# Antibody Fv mutants against a Leptospira helix-turn-helix protein

The starting design is an antibody Fv that finds no reliable modelled position on its target, a DNA-binding helix-turn-helix protein from Leptospira, or possibly one domain of it. All structures and binding effects here are computed, not measured.

Target: MTHIHQVDISIPGESGKWKENMAIKKETIDRAIERRQHCLDTSESDRLLLIDYIREFVDSKRGNQRLLTNASGVPESRISNLIRGTGRPPGIESIVALAKIIQNLHKE

Starting design: VH: QVQLQESGPGLVKPSETLSLTCTVSGSSLSDHVIHWVRQPPGKGLEGLGVISVIGDGYYNSALMSRVTISKDNSKSQVSLKMSSLTAADTAVYYCARFGLNGGIDVWGQGTTVTVSS VL: DIQMTQSPSSLSASLGDRVTISCSASQGIDNYLNWYQQKPDGTVKLLIYYASNLQSGVPSRFSGSGSGTDYTLTISSLQPEDIATYYCQQNNGEVITFGGGTKLEIK

Folding the sequences together gives this model.
């Protein structure tokens, strides 16, 4: 994902000491902000998508929740709370880790 | 192929804190569930606890006030800390990987810890 | 934590014998039960997972059966290399627990 929103970067009539480093650093900062803002904007939709993926795995076959618990070390009750939207809300890193375990279980 | 190696002191004094390290090689630690298991001399295997793929520890109820398991994925290391040691904590300590089949299919060689004055 | 009771604690048998080792859980564990072999040198090997599945590389004379709370490891024809201590282990709870072990010796 190398393409980010293209903006016209007109260099302001700023002091010479910032001209080279400020423009490069400002451009780098602006792109970092855009990437982080995109992550913030997509965070809830990605969370819901990955939770749906986990729920689908758990619901698709009897015993899959226990299999996920054994493969991930995450208790069944915490997985149940995650897919029902109850209890302590998990961080995105936790949801991603569980989704990756499910992908590995499919590769078997 | 995943390999596990325990390291730490062989001799510790009562009331001190045991600190052991399990180094995971041949695969990314972030993909694995690691358990600590011990065996006192002449006795059976005892599970101490687990560190989940998301970094949460869960511990044997008899030991949970004294045991902490943590990991550092960037160093490929899992740590065991156990406080308030007594002679009853003398054992061989293993780290172990829980495979996707639901069994412990990779064991470390074990490290002997003696708790003695 | 789920308690595992293993019997017998020790067993002496002749080469070629059929050997059975029993394991009982304090509550139902839904076949989430594994069997391990610990050789005299201390090395531990997975034999059976999920009550009855033979781990790759394990001789077919080993088998597992059972359901609910009661499980059995069977060695159909005892060989000299089977001298070991055998452990059952459940993974239906939050933490694993082991049976007390069965030390198997040749008469």
């Amino acid at each position: 994902m190398t393409h980010i929103h293209q903006v016209d970067i007109s260099i302001p009539g700023e002091s010479g000491k910032w001209k080279e480093n400020m423009a490069i650093k400002k451009e780098t900062i602006d792109r970092a902000i855009e990437r982080r803002q995109h992550c913030l904007d997509t965070s809830e939709s990605d969370r819901l998508l990955l939770i749906d993926y986990i729920r689908e795995f758990v619901d698709s076959k009897r015993g899959n929740q226990r299999l996920l618990t054994n493969a991930s070390g995450v208790p069944e009750s915490r997985i149940s709370n995650l897919i029902r939207g109850t209890g302590r809300p998990p961080g995105i890193e936790s949801i991603v880790a569980l989704a990756k375990i499910i992908q590995n279980l499919h590769k078997e | 192929q995943v390999q596990l190696q325990e390291s730490g002191p062989g001799l510790v004094k009562p009331s001190e804190t045991l600190s052991l390290t399990c180094t995971v090689s041949g695969s990314s630690l972030s993909d694995h569930v690691i358990h600590w298991v011990r065996q006192p001399p002449g006795k059976g295997l005892e599970g101490l606890g687990v560190i989940s793929v998301i970094g949460d520890g869960y511990y044997n109820s008899a030991l949970m006030s004294r045991v902490t398991i943590s990991k550092d994925n960037s160093k490929s290391q899992v740590s065991l800390k156990m406080s308030s040691l007594t002679a009853a904590d003398t054992a061989v300590y293993y780290c172990a990987r829980f495979g996707l089949n639901g069994g412990i299919d990779v064991w470390g060689q074990g490290t002997t810890v003696t708790v003695s004055s | 934590d789920i308690q595992m009771t293993q019997s017998p604690s020790s067993l002496s048998a002749s080469l070629g014998d059929r050997v059975t080792i029993s394991c009982s859980a304090s509550q139902g564990i839904d076949n989430y039960l594994n069997w391990y072999q610990q050789k005299p040198d201390g090395t531990v090997k997975l034999l059976i997972y999920y009550a009855s599945n033979l781990q790759s590389g394990v001789p077919s004379r080993f088998s597992g059966s059972g359901s609910g709370t009661d499980y059995t490891l069977t060695i159909s024809s005892l060989q000299p290399e089977d001298i070991a201590t055998y452990y059952c282990q459940q993974n239906n709870g939050e933490v694993i627990t082991f049976g007390g072990g069965t030390k198997l010796e040749i008469k």

Numbering is sequential along each chain, and binder residues are labelled heavy or light. Each mutant is built on and compared with the reference, the best design so far.

## 1. Heavy p.Asp31Tyr/light p.Asn91Asp

Predicted affinity after heavy p.Asp31Tyr/light p.Asn91Asp stands about level with that of the starting design. The pair removes a negative charge from CDR-H1 and adds one to CDR-L3. Neither design docks convincingly, so there are no contacts to interpret, and the reference is unchanged.

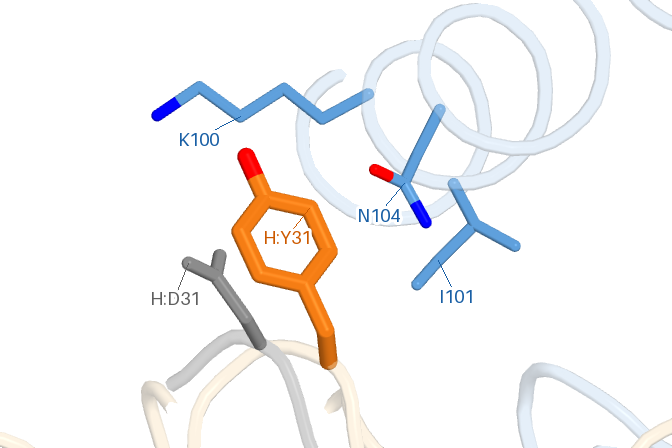
Heavy p.Asp31Tyr with target Lys100, Ile101 and Asn104, the old side chain in gray, the new in orange and the target's residues in blue. Only one of the repeated predictions is pictured each time, with dashes for its possible hydrogen bonds; the text counts only contacts that most of the models share.

## 2. Heavy p.Asn101Arg

Mutant heavy p.Asn101Arg shows a large predicted gain in affinity. A pose now emerges, in which this CDR-H3 arginine lies against target Leu105 and hydrogen-bonds to its backbone. Arginine's greater reach may let it find a helix end that asparagine cannot. This mutant becomes the reference.

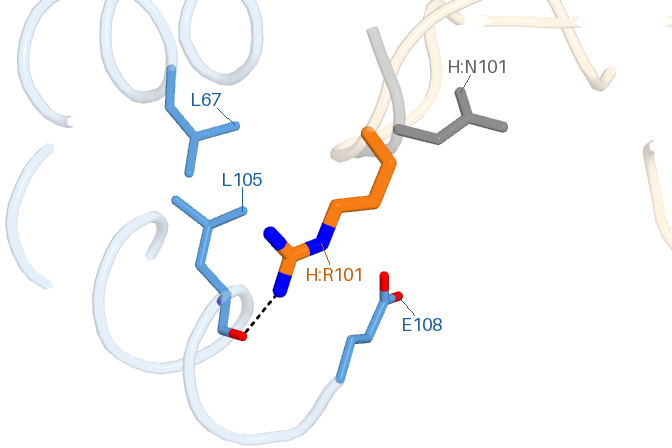
Heavy p.Asn101Arg with target Leu67, Leu105 and Glu108.

## 3. Heavy p.Val33Gln/p.Leu100Glu

Heavy p.Val33Gln/p.Leu100Glu produces looser predicted binding than the reference. In CDR-H1, glutamine keeps valine's contact with target Ser72 and Gly73 and adds hydrogen bonds to the backbone of Asn70 and Ala71. In CDR-H3, leucine rests against target Ile101, Asn104 and Glu108, whereas glutamate only grazes Ala71, Asn104 and Leu105. A charge may suit this partly hydrophobic patch poorly, but the two effects cannot be separated. Both mutations are dropped.

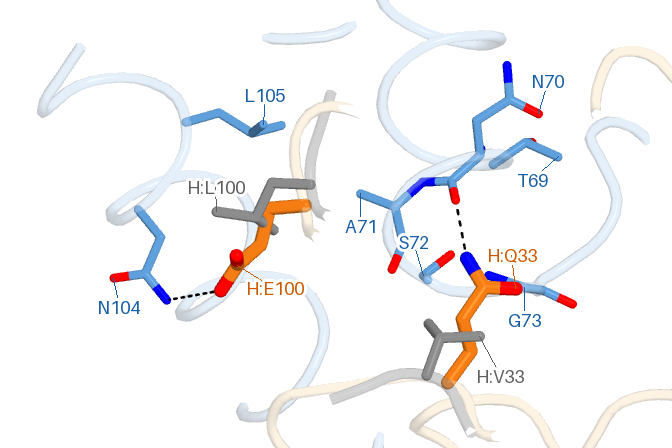
Heavy p.Val33Gln/p.Leu100Glu with target Asn70, Ala71, Ser72, Gly73, Asn104 and Leu105.

## 4. Heavy p.Leu100Tyr

Computed affinity after heavy p.Leu100Tyr falls below that of the reference. Tyrosine keeps leucine's partners, reaches target Ala71 and hydrogen-bonds to target Asn104, but heavy Ser52 loses contact with target Val74. The bulky ring may shift the fit at CDR-H2. Leucine stays.

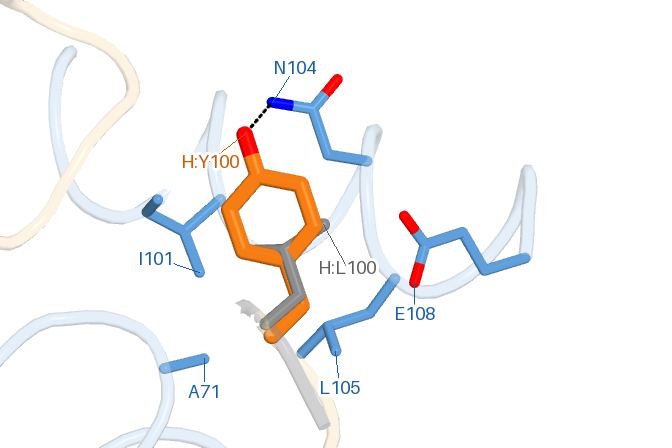
Heavy p.Leu100Tyr with target Ala71, Ile101, Asn104, Leu105 and Glu108.

## 5. Heavy p.Phe98Gln

For heavy p.Phe98Gln, the prediction is a gain in affinity. The CDR-H3 phenylalanine only brushes target Asn70, while glutamine hydrogen-bonds to that residue's backbone, which suggests that an amide suits this polar spot better than a ring. Heavy Arg101 loses its hydrogen bond to target Leu105 in the process. The mutation joins the reference.

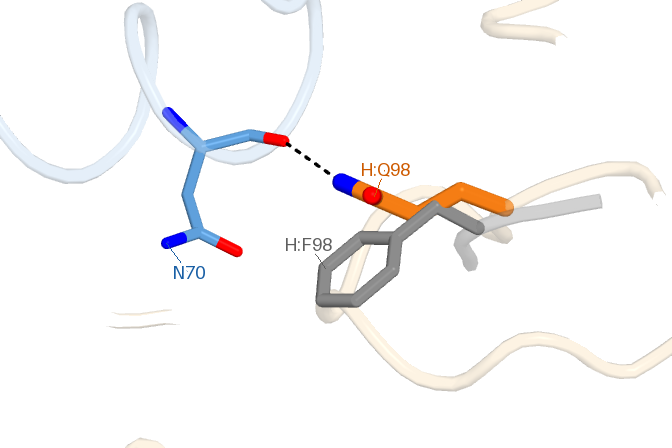
Heavy p.Phe98Gln with target Asn70.

## 6. Heavy p.Asp31Gly/light p.Tyr32Asp

Heavy p.Asp31Gly/light p.Tyr32Asp is expected to bind far more loosely than the reference. Glycine gives up the aspartate's salt bridge with target Lys100 and scarcely meets target Ile101. In CDR-L1, the tyrosine's packing against target Arg66 and Asn70 gives way to a salt bridge and a hydrogen bond, respectively. Heavy Leu100 also parts from target Glu108. The new polar bonds apparently cannot repay these losses, though either mutation could be responsible. Neither is kept.

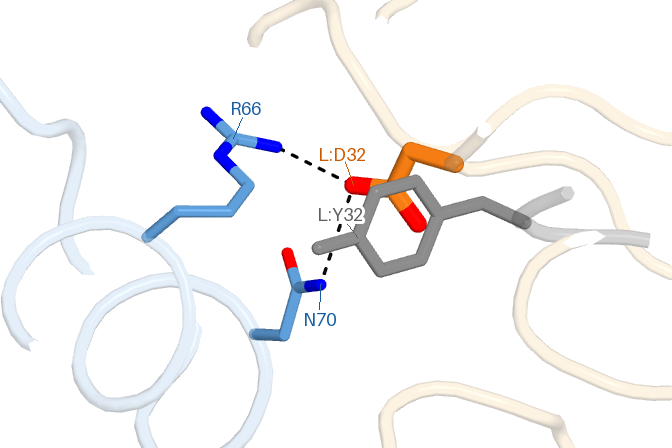
Light p.Tyr32Asp with target Arg66 and Asn70.

## 7. Heavy p.Val53Ile/light p.Asn92Tyr

Modelled affinity after heavy p.Val53Ile/light p.Asn92Tyr stands above that of the reference. In CDR-H2, isoleucine preserves the backbone-to-backbone hydrogen bond with target Ser72 and the packing against Ser72, Ala97 and Ile101, and extends to Leu98. In CDR-L3, tyrosine keeps the backbone hydrogen bond to target Arg66 but trades asparagine's side-chain bond for packing against it. Heavy Leu100 also gains contact with target Leu105. Fuller nonpolar contact is a plausible cause, though neither mutation can be credited alone. Both enter the reference.

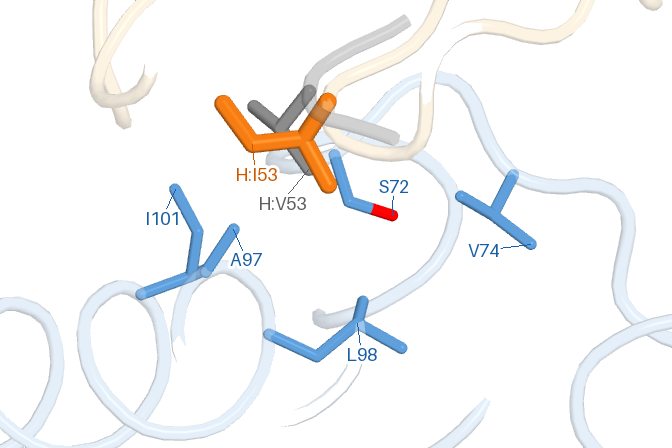
Heavy p.Val53Ile with target Ser72, Val74, Ala97, Leu98 and Ile101.

## 8. Heavy p.Val33Ala/light p.Asn91Ser

Mutant heavy p.Val33Ala/light p.Asn91Ser shows a predicted loss in affinity. Valine sits against target Ser72, but alanine only skims Ala71, Ser72 and Gly73. Light residue 91 loses its backbone hydrogen bond to target Asn70. Heavy Gln98 exchanges its bond to Asn70 for contact with Ala71, and heavy Ile54 leaves target Leu98. Heavy Arg101 returns to target Leu105, evidently without making up the difference. The reference stands.

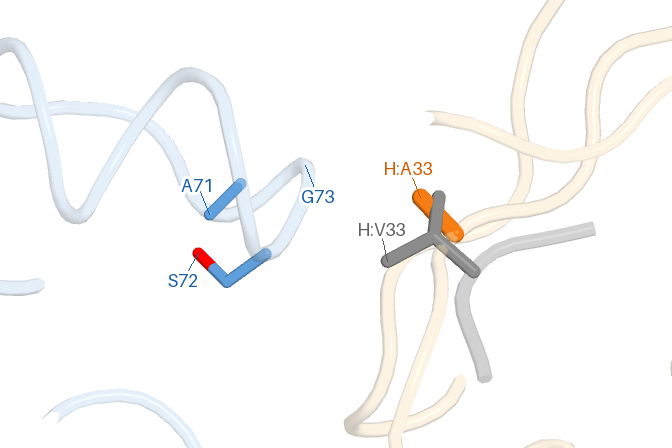
Heavy p.Val33Ala with target Ala71, Ser72 and Gly73.

## 9. Heavy p.Tyr58Thr/light p.Asn91Ser

Heavy p.Tyr58Thr/light p.Asn91Ser produces weaker computed binding than the reference. The CDR-H2 tyrosine lies against target Pro75, which threonine hardly reaches. The light-chain serine here keeps the backbone hydrogen bond to target Asn70 and adds one from its side chain, and heavy Val33 picks up target Gly73. Proline pairs well with aromatic rings, so the missing ring is the likelier cost, though it is not tested alone. The pair is set aside.

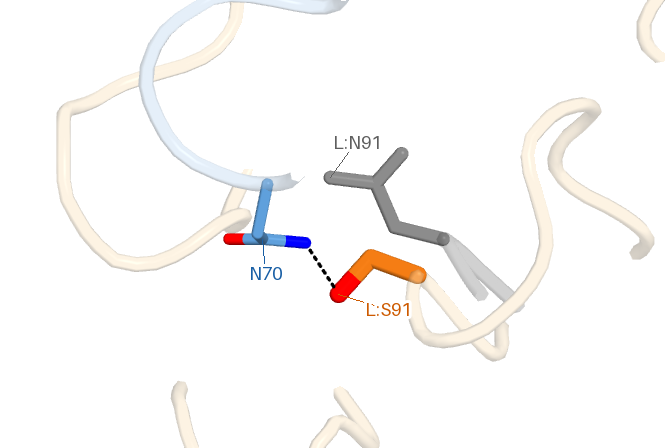
Light p.Asn91Ser with target Asn70.

## 10. Light p.Asn91Ser/p.Glu94Gly

Expected affinity after light p.Asn91Ser/p.Glu94Gly is lower than that of the reference. Serine again adds a side-chain hydrogen bond to target Asn70. The CDR-L3 glutamate leans on target Pro75, while glycine makes no lasting contact. Uncovering the proline or loosening the loop could explain the result, but serine may share the blame. Neither mutation is retained.

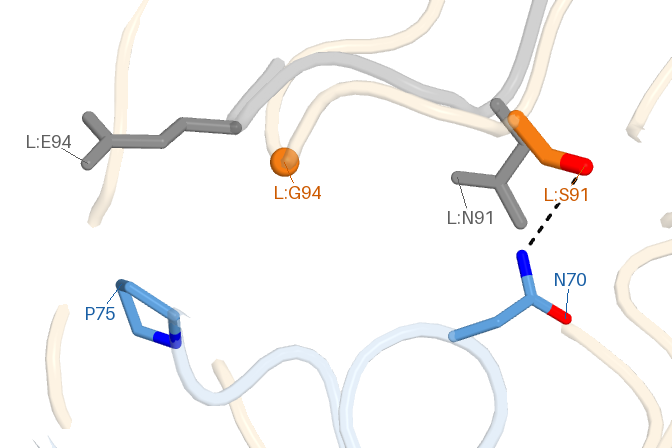
Light p.Asn91Ser/p.Glu94Gly with target Asn70 and Pro75.

## 11. Heavy p.Val33Ala

On its own, heavy p.Val33Ala gives a large predicted loss in affinity. Firm contact with target Ser72 again fades to a graze. Heavy Ile54 loses target Arg78 and Leu98, and heavy Gln98 touches target Asn70 and Ala71 without its hydrogen bond, although heavy Arg101 bonds to target Leu105 again. Valine appears to support the seating of the neighbouring loops, and it stays.

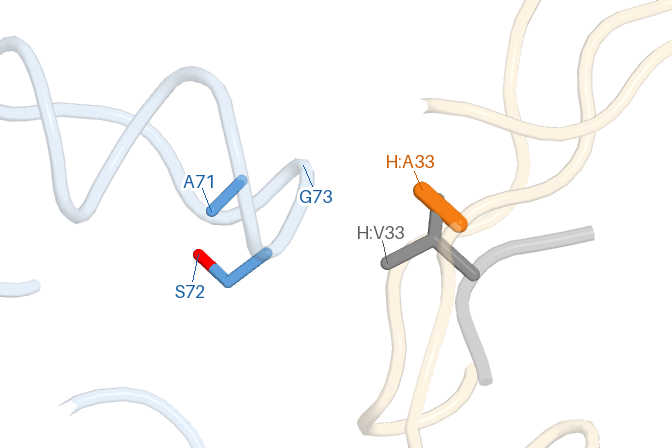
Heavy p.Val33Ala with target Ala71, Ser72 and Gly73.

## 12. Heavy p.Ile54Val

Heavy p.Ile54Val is modelled to bind more loosely than the reference. The CDR-H2 isoleucine nestles among target Val74, Arg78, Ser94 and Leu98, with its backbone hydrogen-bonded to Ser94. Valine keeps only the packing against Val74 and Ser94. Heavy Ser52, heavy Ile53 and light Glu94 also lose target Val74, Leu98 and Pro75, respectively. The extra carbon seems necessary to fill this site, and isoleucine remains.

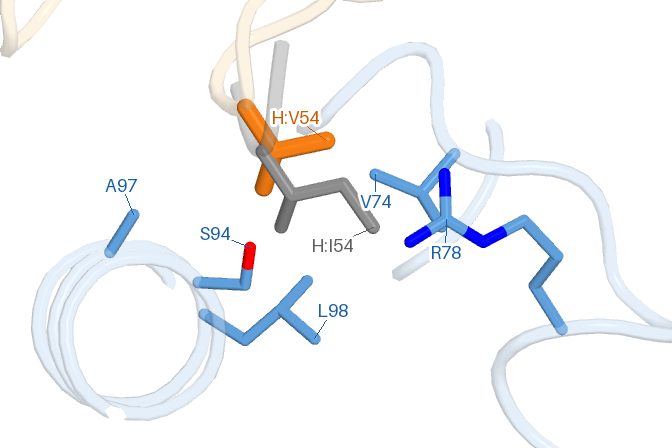
Heavy p.Ile54Val with target Val74, Arg78, Ser94, Ala97 and Leu98.

## 13. Heavy p.Leu100Gln

Predicted affinity after heavy p.Leu100Gln lies below that of the reference. Leucine spans target Ile101, Asn104 and Leu105, whereas glutamine holds only Ile101. Together with the tyrosine and glutamate mutants, this suggests a preference for a medium-sized aliphatic side chain. Leucine is kept.

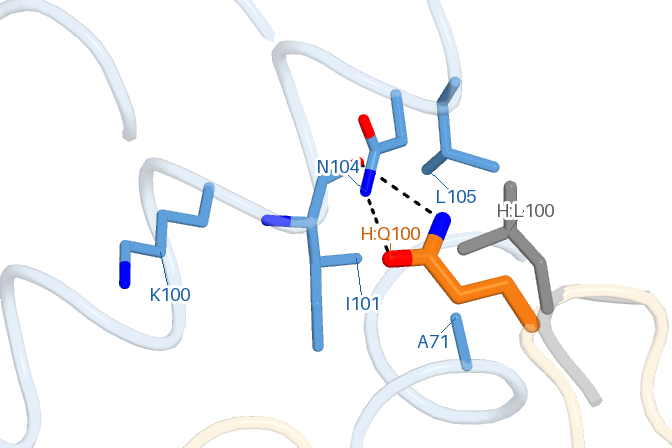
Heavy p.Leu100Gln with target Ala71, Lys100, Ile101, Asn104 and Leu105.

## 14. Light p.Tyr92Leu

Mutant light p.Tyr92Leu shows a computed loss in affinity. Leucine still touches target Arg66, but the backbone hydrogen bond is gone, and light Asp30 forms a salt bridge with that arginine. Tyrosine may hold the arginine better placed for the backbone bond. The reference is unchanged.

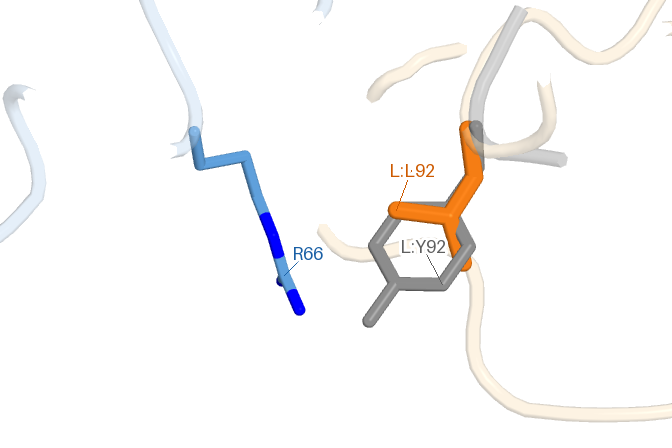
Light p.Tyr92Leu with target Arg66.

## 15. Heavy p.Val33Ala/p.Ile104Leu

Heavy p.Val33Ala/p.Ile104Leu produces looser predicted binding than the reference. Alanine again makes only glancing contact, with target Ser72 and Gly73. Heavy Ile54 loses target Leu98, and light Asn91 its bond to target Asn70. Heavy residue 104, in CDR-H3, has no persistent target contact in either form, so the contacts do not explain why the loss is milder than with alanine alone. Both mutations are discarded.

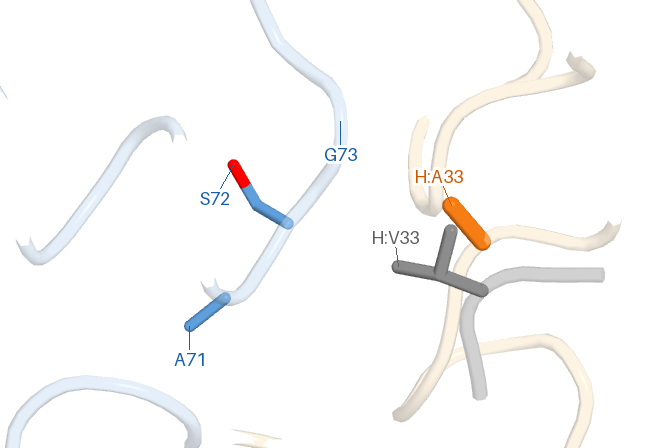
Heavy p.Val33Ala with target Ala71, Ser72 and Gly73.

## The best design and what the target wants

The best design is mutant 7, carrying heavy p.Val53Ile/p.Phe98Gln/p.Asn101Arg and light p.Asn92Tyr. It is predicted to bind far better than the starting design, with moderate confidence in the interface.

Final design: VH: QVQLQESGPGLVKPSETLSLTCTVSGSSLSDHVIHWVRQPPGKGLEGLGVISIIGDGYYNSALMSRVTISKDNSKSQVSLKMSSLTAADTAVYYCARQGLRGGIDVWGQGTTVTVSS VL: DIQMTQSPSSLSASLGDRVTISCSASQGIDNYLNWYQQKPDGTVKLLIYYASNLQSGVPSRFSGSGSGTDYTLTISSLQPEDIATYYCQQNYGEVITFGGGTKLEIK

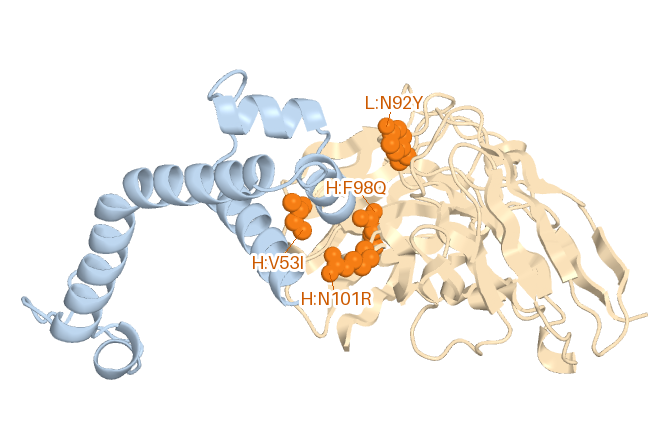
The whole final complex, with the target pale blue, the binder pale orange and the side chains that differ from the start as orange spheres.

The predictions favor an aliphatic core over target Ser72, Val74 and the helical face from Ser94 to Leu105. It consists of valine at heavy 33, isoleucine at heavy 54 and leucine at heavy 100, along with isoleucine at heavy 53, which was tested only in a pair. They also favor glutamine at heavy 98, bonded to the backbone of target Asn70, and arginine at heavy 101, although its contact with target Leu105 does not persist in the final model.

Around this core, the favored design sets light Tyr32 and Tyr92 against target Arg66, bonds the backbone of light Asn91 to target Asn70, and covers target Pro75 with heavy Tyr58 and light Glu94. Heavy Asp31 and Asp56 form salt bridges with target Lys100 and Arg78. Of these outer positions, only light 92 was tested alone.

The predictions argue against shrinking heavy 33 or 54, placing a polar or aromatic side chain at heavy 100, and swapping light Tyr92 for leucine. A new hydrogen bond or salt bridge is not enough in itself, since several mutants gain one yet are predicted to bind less well when packing or backbone bonds are lost.